# Shaping a minibinder against a Sumerlaeia nucleotidyltransferase

The target was a nucleotidyltransferase family protein from Candidatus Sumerlaeia, or possibly one domain of it. The site spanned strands bearing hydrophobic side chains and an arginine, bordered by loops with polar and acidic groups.

Target sequence: MIDLYEELANVAAQLDAAGIPYALVGGLAYSMWVEARATEDIDLLILPDSWPGIPALLAPLGFQELTSPLEFKALRINRLTKIQDGDALVLDFLLAEEEFADAVHQSIPLPYKDRVFRVAPVDTIIELKKRRMSAKDENDIAGLRKAKEGGNPS

Starting binder, 64 residues: RKKYDLDKDEEEELLNAILKYYKNVDKMTEQDIKDFIEQAEKALKKKGFKKLLRIFRKLMKIFL

Predicted starting complex, target first:
Amino acid sequence: MIDLYEELANVAAQLDAAGIPYALVGGLAYSMWVEARATEDIDLLILPDSWPGIPALLAPLGFQELTSPLEFKALRINRLTKIQDGDALVLDFLLAEEEFADAVHQSIPLPYKDRVFRVAPVDTIIELKKRRMSAKDENDIAGLRKAKEGGNPS
Amino acid sequence: RKKYDLDKDEEEELLNAILKYYKNVDKMTEQDIKDFIEQAEKALKKKGFKKLLRIFRKLMKIFL
């Protein structure tokens, strides 16, 4: 089985060592802001210019570019995939254009378990979920707003 | 030696076929993708390919 936390830690360490700014989004970001939740993938917001070096940087960790770039909800997504031990881990890089570019630079260092990760601001995560607007996303937005009203965790 | 440590040679061969299809998923309509997911999950469940089904669901989650 692939260990999601250790994979996140290894990816984040490589991005940090290469000086590549990132902001964690998606289910892991929700877990760090609101409450623990079962999550099976990693979603990272990056600047588009950061992408070209990332496949080579993460290939030693077992990540491969198995699909062409995707467009989802008007966002470009470049995906790396690790397949090992009859399991898979999807690592999605959301290319931060327009209003999202500042969010990468405004990422917040949050402790999660025994390490620190760069996490997207609450308002950024809310805006991304608004583009999807499932029933689950509506509940998540309510949780994120409550977390913001209680102050920024540190 | 199996490339992805799946239980059966047929399971490995089917994953490789899925990955060729998956490489070009950006050129498919939303309906084509939904039809592919439905048919593939049904076939994988019928064959009992649990590891491949787990991998497939993770690959296709963004489209659901």
């Amino acid at each position: 089985m692939i260990d999601l936390y250790e994979e996140l830690a290894n990816v984040a360490a490589q991005l940090d060592a290469a000086g590549i700014p990132y902001a964690l989004v998606g289910g892991l970001a929700y877990s760090m802001w609101v409450e623990a939740r079962a999550t099976e993938d990693i979603d990272l917001l990056i600047l588009p210019d950061s992408w070209p070096g990332i496949p080579a940087l993460l290939a030693p960790l077992g990540f491969q570019e198995l699909t062409s770039p995707l467009e989802f909800k008007a966002l470009r997504i470049n995906r790396l995939t690790k397949i090992q031990d009859g399991d898979a881990l999807v690592l999605d890089f959301l290319l931060a254009e327009e209003e999202f570019a500042d969010a990468v630079h405004q990422s917040i260092p949050l402790p999660y378990k025994d390490r620190v990760f760069r996490v997207a601001p609450v308002d950024t995560i809310i805006e991304l979920k608004k583009r999807r607007m499932s029933a689950k996303d509506e509940n998540d937005i309510a949780g994120l707003r409550k977390a913001k009203e209680g102050g920024n965790p540190s | 030696r199996k490339k992805y440590d799946l239980d059966k040679d047929e399971e490995e061969e089917l994953l490789n076929a899925i990955l060729k299809y998956y490489k070009n998923v950006d050129k498919m309509t939303e309906q084509d993708i939904k039809d592919f997911i439905e048919q593939a999950e049904k076939a994988l469940k019928k064959k009992g390919f649990k590891k491949l089904l787990r991998i497939f669901r993770k690959l296709m989650k963004i489209f659901l």

Initially, the binder's first helix lay against target residues L66 to S68, its third helix reached from target G86 across to F72, and its N-terminal loop sat beside target I83 to G86. Nothing was measured in a lab: all structures were predicted, and each effect was judged from a model's assessment of the interface.

## 1. K to P at position 50

Changing K to P at position 50, in helix 3, made the design more likely to bind, by the model, and was kept. Neither residue touched the target consistently, so direct contacts did not explain the gain. Proline may have acted by restricting the local backbone.

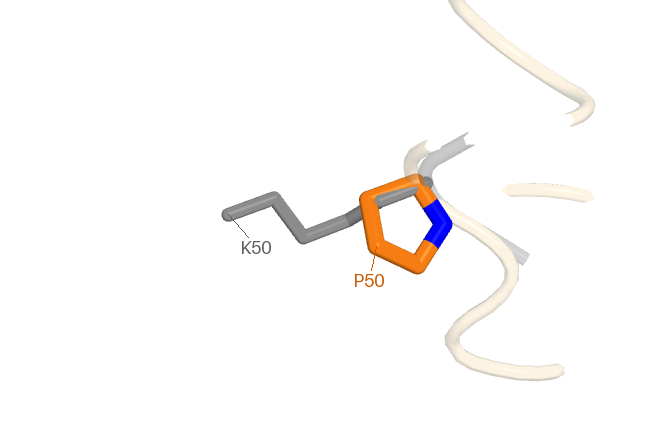
K to P at position 50, with the old side chain gray and the new orange; target residues, blue in close-ups, are too distant to appear. Throughout, dashed lines are the polar contacts of just the one model drawn; the discussion ignores those that don't recur across predictions.

## 2. I to L at position 62

With I to L at position 62, the model rated binding far less likely, and isoleucine stayed. Both side chains rested against target F72 from helix 3. They differ only in branching, and the contacts offered no clear reason for so large a drop.

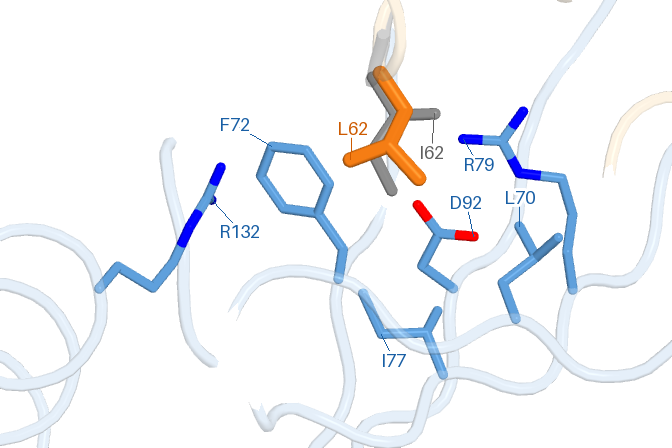
I to L at position 62, near target L70, F72, I77 and R79.

## 3. K to F at position 23, I to V at position 55

This mutant combined K to F at position 23 with I to V at position 55, and was far less likely to bind, by the model. It could not be placed reliably. Binder K23 had grazed target L66 to S68, while I55 had packed against target G86, D87 and A88. Valine may have underfilled that spot, though either change could have been responsible.

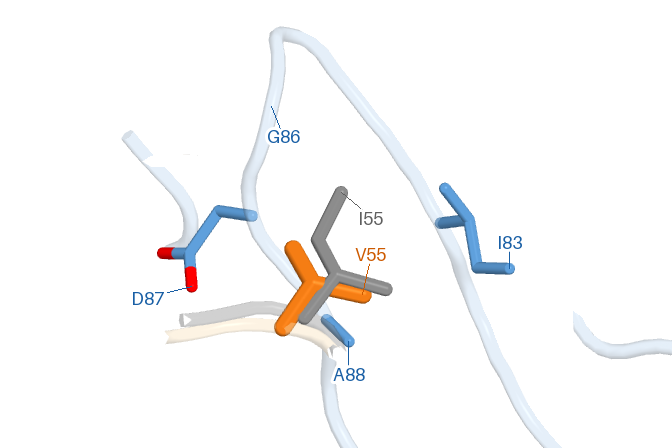
I to V at position 55, beside target I83, G86, D87 and A88.

## 4. K to F at position 51, K to R at position 61

Predicted binding became less likely after K to F at position 51 and K to R at position 61. Two glancing contacts from helix 3 firmed up: F51 leaned on target G86, and R61 formed a salt bridge with target D41. Binder Y4 meanwhile lost its backbone hydrogen bond to target G86. Neither change was kept.

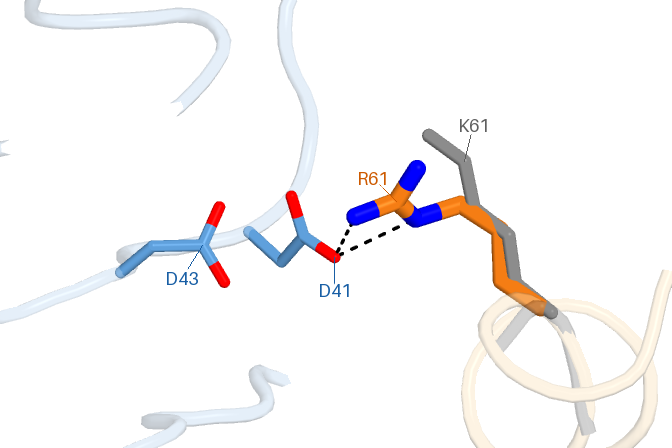
K to R at position 61, with target D41 and D43.

## 5. Y to F at position 4, I to P at position 62

Y to F at position 4 and I to P at position 62 left the design far less likely to bind in the model. F4 still met target I83 but lacked the bond to G86, and P62 touched target V90 instead of F72. Binder Y22 and L59 lost their backbone hydrogen bonds to target T67 and R79. Proline, having no amide hydrogen, may have distorted the end of helix 3.

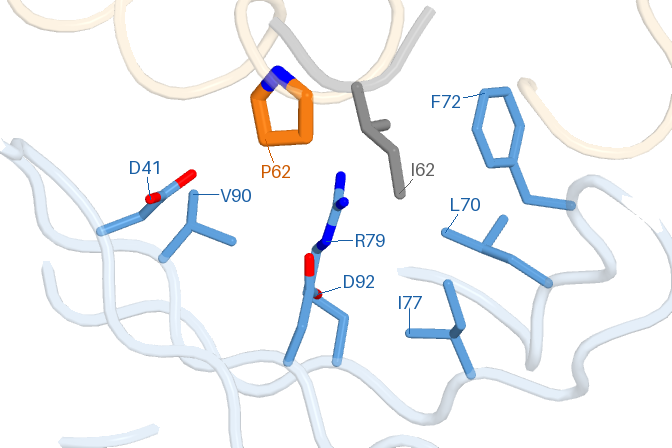
I to P at position 62, among target F72, R79 and V90.

## 6. D to I at position 5, K to T at position 23

The model found binding far less likely with D to I at position 5 and K to T at position 23, and gave no dependable pose. Binder D5 had sat near target D85, so removing its charge might have eased repulsion. Any such benefit was outweighed, perhaps because threonine suits helices poorly.

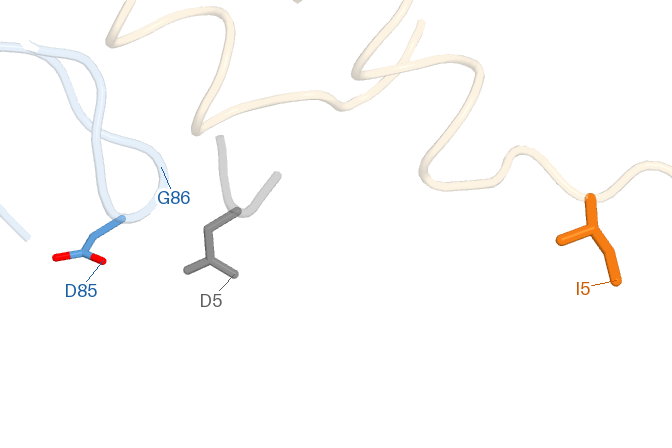
D to I at position 5, overlaid on the earlier pose beside target D85 and G86.

## 7. Y to L at position 4, Y to H at position 22

Changing Y to L at position 4 and Y to H at position 22 made modelled binding far less likely, with no convincing placement. Binder Y22 had lain against target L66 and T67 and hydrogen-bonded to R79. The shorter histidine probably could not do both jobs, although the loop change was not tested separately.

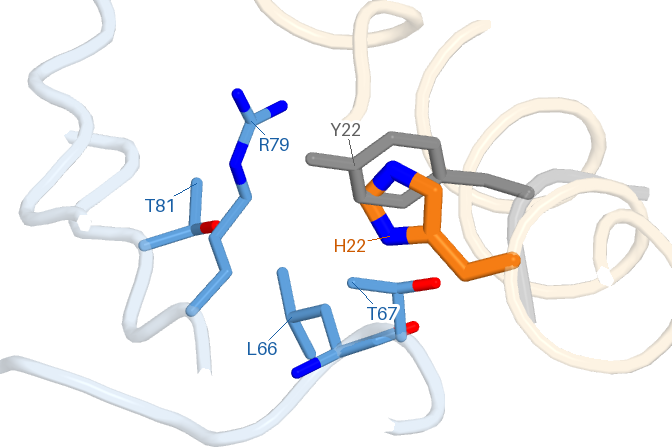
Y to H at position 22, overlaid on the earlier pose with target L66, T67, R79 and T81.

## 8. E to D at position 13, D to S at position 26

E to D at position 13 and D to S at position 26, both in helix 1, gave a mutant more likely to bind, by the model. It became the best design so far. Position 13 made no lasting contact either way. D26 had only skimmed target S68 and P69, whereas S26 hydrogen-bonded to target S68. That made the small hydroxyl side chain the likelier contributor, without isolating it.

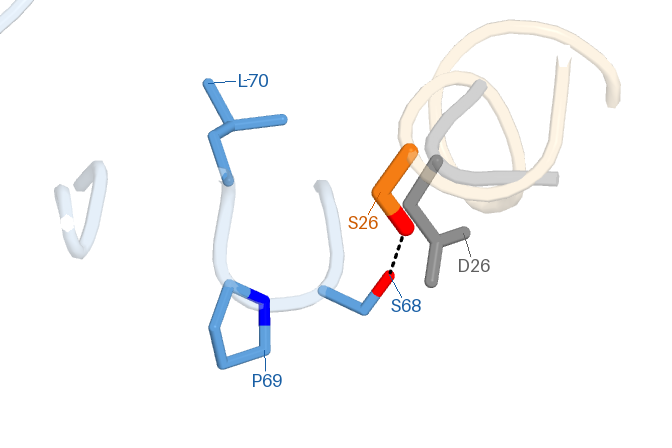
D to S at position 26, beside target S68, P69 and L70.

## 9. I to L at position 55, L to Q at position 59

A mutant carrying I to L at position 55 and L to Q at position 59 was predicted to be far less likely to bind. Its pose was uncertain. I55 had fitted against target G86 to A88, and the L59 backbone had bonded to target R79. Altered branching and added polarity may have unsettled this face of helix 3.

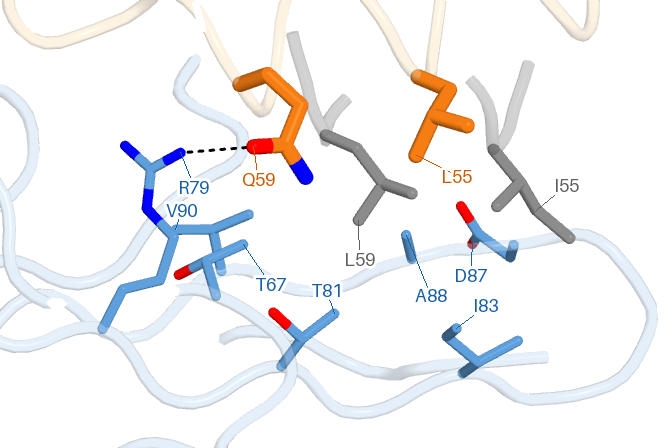
I to L at position 55 and L to Q at position 59, facing target R79, I83, D87 and A88.

## 10. L to S at position 6, K to Y at position 23

After L to S at position 6 and K to Y at position 23, binding was far less likely, by the model. Y23 settled against target T67 and made backbone hydrogen bonds with S68. In the binder's loop, S6 lacked leucine's faint contact with target G86, and Y4 let go of target I83 and G86. Whether those losses caused the drop was unclear.

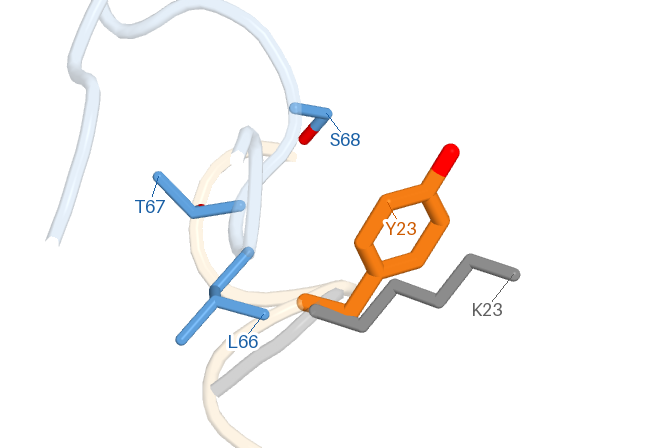
K to Y at position 23, with target L66, T67 and S68.

## 11. I to K at position 62, F to Y at position 63

Together, I to K at position 62 and F to Y at position 63 lowered the predicted likelihood of binding. K62 traded packing against target F72 for salt bridges with D43 and D92, but came close to the target's positive R79. Y63 only brushed target L70, where phenylalanine had packed. The new charge pairs apparently did not repay the lost hydrophobic contact.

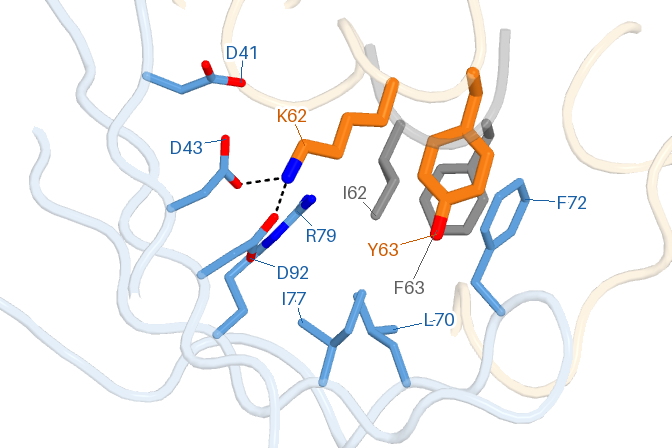
I to K at position 62 and F to Y at position 63, near target D43, L70, F72, R79 and D92.

## 12. L to K at position 59, F to Y at position 63

Pairing L to K at position 59 with F to Y at position 63 made binding far less likely in the model, and no reliable complex emerged. Since the L59 backbone had bonded to target R79, lysine may have brought like charges together. Tyrosine may again have loosened the contact with target L70.

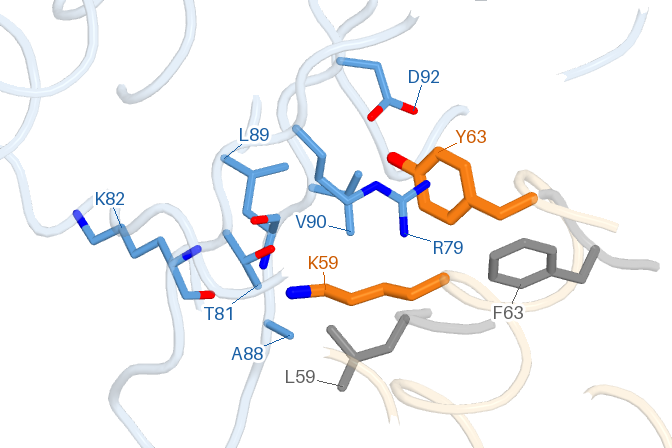
L to K at position 59 and F to Y at position 63, overlaid on the earlier pose near target R79, T81 and V90.

## 13. L to F at position 19, Y to G at position 22

With L to F at position 19 and Y to G at position 22, the design was far less likely to bind, by the model, and lacked a settled pose. L19 had touched target I83, and Y22 had hydrogen-bonded to target R79 and T81. Glycine removed both ring and hydroxyl, and may also have loosened helix 1.

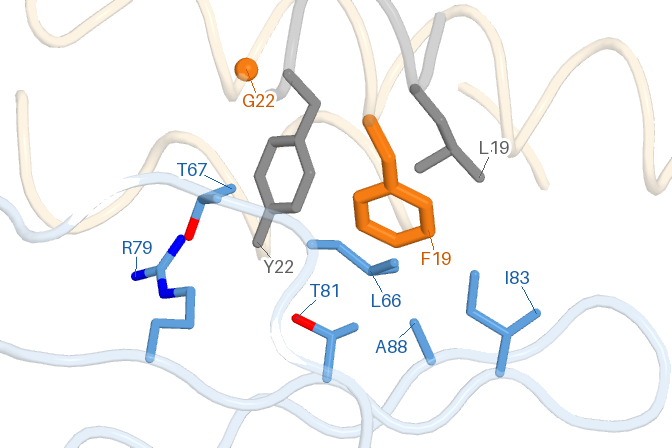
L to F at position 19 and Y to G at position 22, with target L66, R79, T81 and I83.

## 14. Y to D at position 22, V to L at position 25

The model judged Y to D at position 22 with V to L at position 25 less likely to bind. D22 hydrogen-bonded to target S68 but no longer reached R79 or T81, and L25 held no steady contact. Binder L19 moved from target I83 to L66, while binder E30 paired with target K73, suggesting a shifted, less favorable fit.

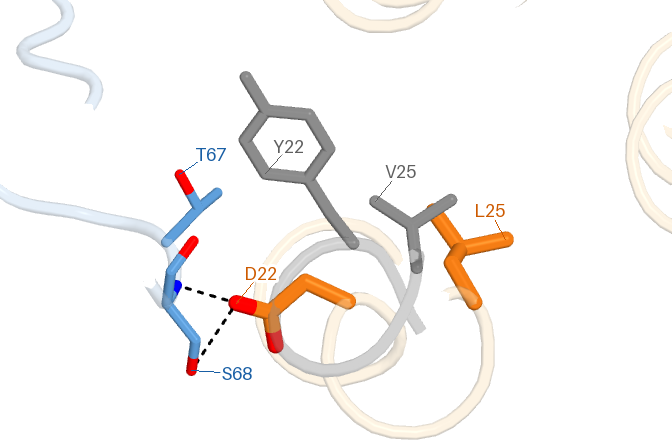
Y to D at position 22 and V to L at position 25 near target T67 and S68, with the old binder overlaid on the new pose.

## 15. S to N at position 26, I to L at position 62

S to N at position 26 and I to L at position 62 left predicted binding about as likely as before, and were not kept. N26 hydrogen-bonded to the backbone of target P69 instead of to S68, and L62 still met target F72. Leucine had been costly in mutant 2, so either its effect depended on the surrounding sequence or asparagine compensated.

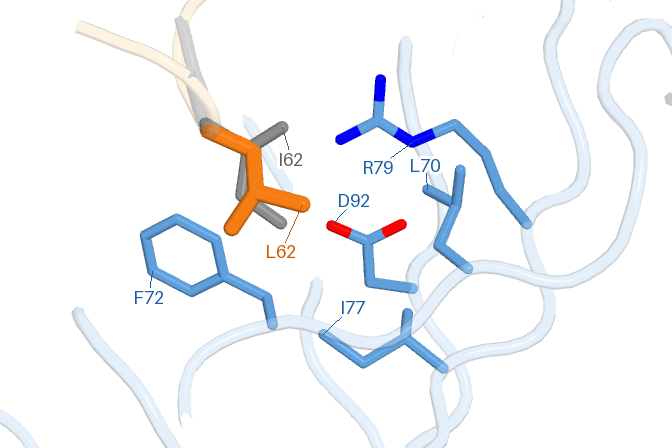
I to L at position 62, with target L70, F72, I77, R79 and D92.

## 16. I to Y at position 62

On its own, I to Y at position 62 made the design far less likely to bind, by the model. The ring touched target L70, I77 and R79 as well as F72, but binder Y22 lost its hydrogen bond to target T81. The extra bulk may have kept the binder from seating properly.

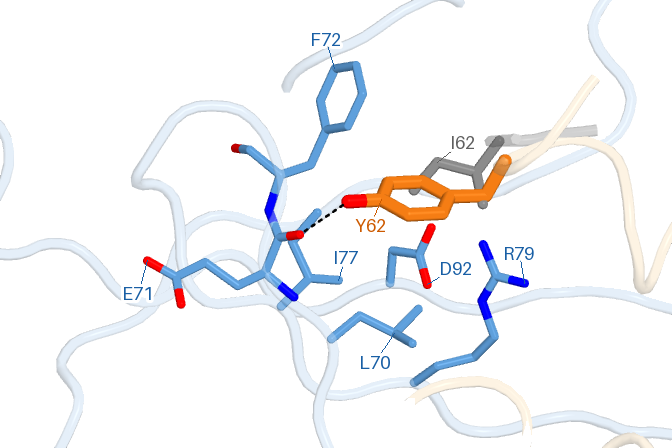
I to Y at position 62, among target L70, F72, I77 and R79.

## 17. L to F at position 19, K to R at position 23

Binding was predicted to be far less likely with L to F at position 19 and K to R at position 23. F19 reached target L66 as well as I83, and the R23 backbone bonded to target S68, while binder Y4 left target I83 and G86. The contacts did not explain the size of the drop.

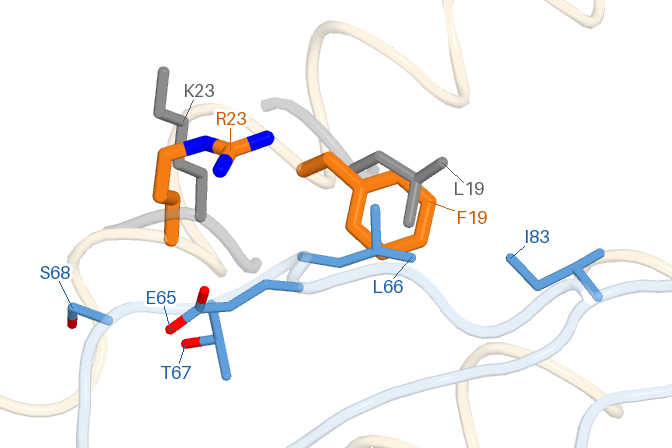
L to F at position 19 and K to R at position 23, beside target L66, S68 and I83.

## 18. Y to D at position 22, K to F at position 61

Combining Y to D at position 22 with K to F at position 61 made modelled binding far less likely. Unlike mutant 14, this one had no trustworthy pose. Losing the tyrosine probably hurt, and replacing lysine with a hydrophobic ring near target D41 may have added to the cost.

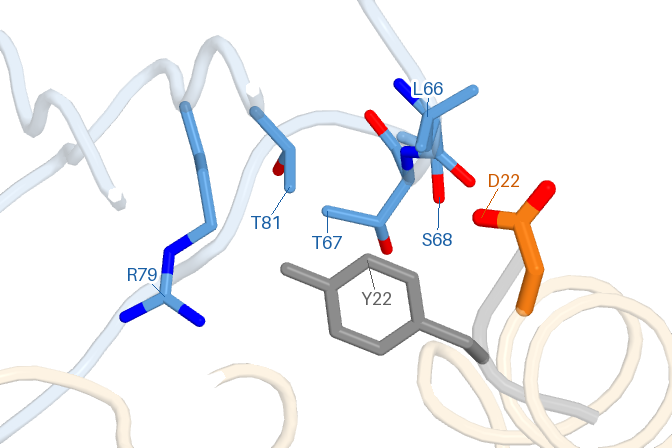
Y to D at position 22, overlaid on the earlier pose with target L66, T67, R79 and T81.

## 19. L to F at position 6, L to Q at position 64

L to F at position 6 and L to Q at position 64 made the design more likely to bind, by the model, and both were kept. Neither new loop residue contacted the target steadily, so the effect was presumably indirect. Binder K23 gained a backbone hydrogen bond to target T67, and binder S26 bonded to the target's P69 backbone and touched L70. Y4 left target I83 and G86 here too, so that loss alone was a poor explanation for earlier setbacks.

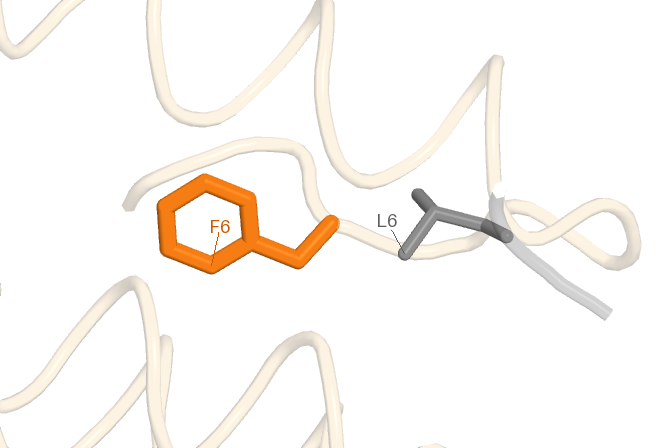
L to F at position 6, with the old binder overlaid on the new pose and no target residue near enough to draw.

## The final design and what the target wants

Mutant 19 was the best overall, carrying F6, D13, S26, P50 and Q64. By the model, it was far more likely to bind than the starting design, and its interface was confidently predicted.

Final sequence: RKKYDFDKDEEEDLLNAILKYYKNVSKMTEQDIKDFIEQAEKALKKKGFPKLLRIFRKLMKIFQ

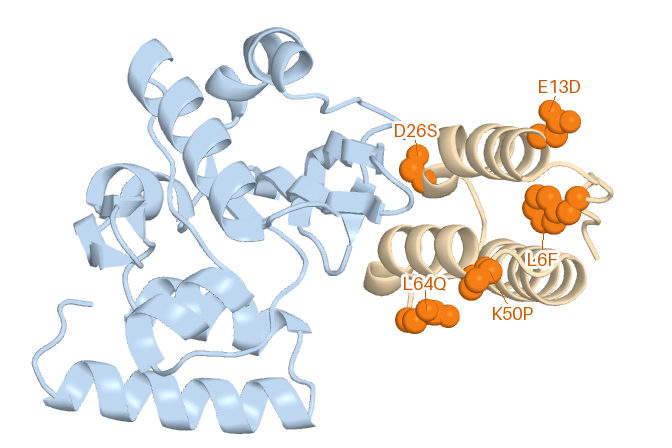
The final complex, with the target pale blue, the binder pale orange and side chains that differ from the start as orange spheres.

On helix 1, the predictions favored tyrosine at position 22, packing against target L66 and T67 while bonding to R79, and a small polar residue at 26 to hydrogen-bond with the target's S68 and P69 loop. Lysine remained preferred at 23, although it bonded through its backbone and was never changed alone.

On helix 3, they favored isoleucine at 55 against target I83 and G86 to A88, leucine at 59 with its backbone bonded to target R79, and a medium aliphatic residue at 62, most reliably isoleucine, against target F72. Binder R54 and K58 supplied positive charge beside target E40 and D87.

The predictions argued against shortening Y22, making position 59 polar, or putting proline, lysine or tyrosine at 62, though most of that evidence came from paired changes. Extra contacts and salt bridges were no guarantee of improvement. The gains came from changes around the edge of the interface or away from it, with the central side chains left intact.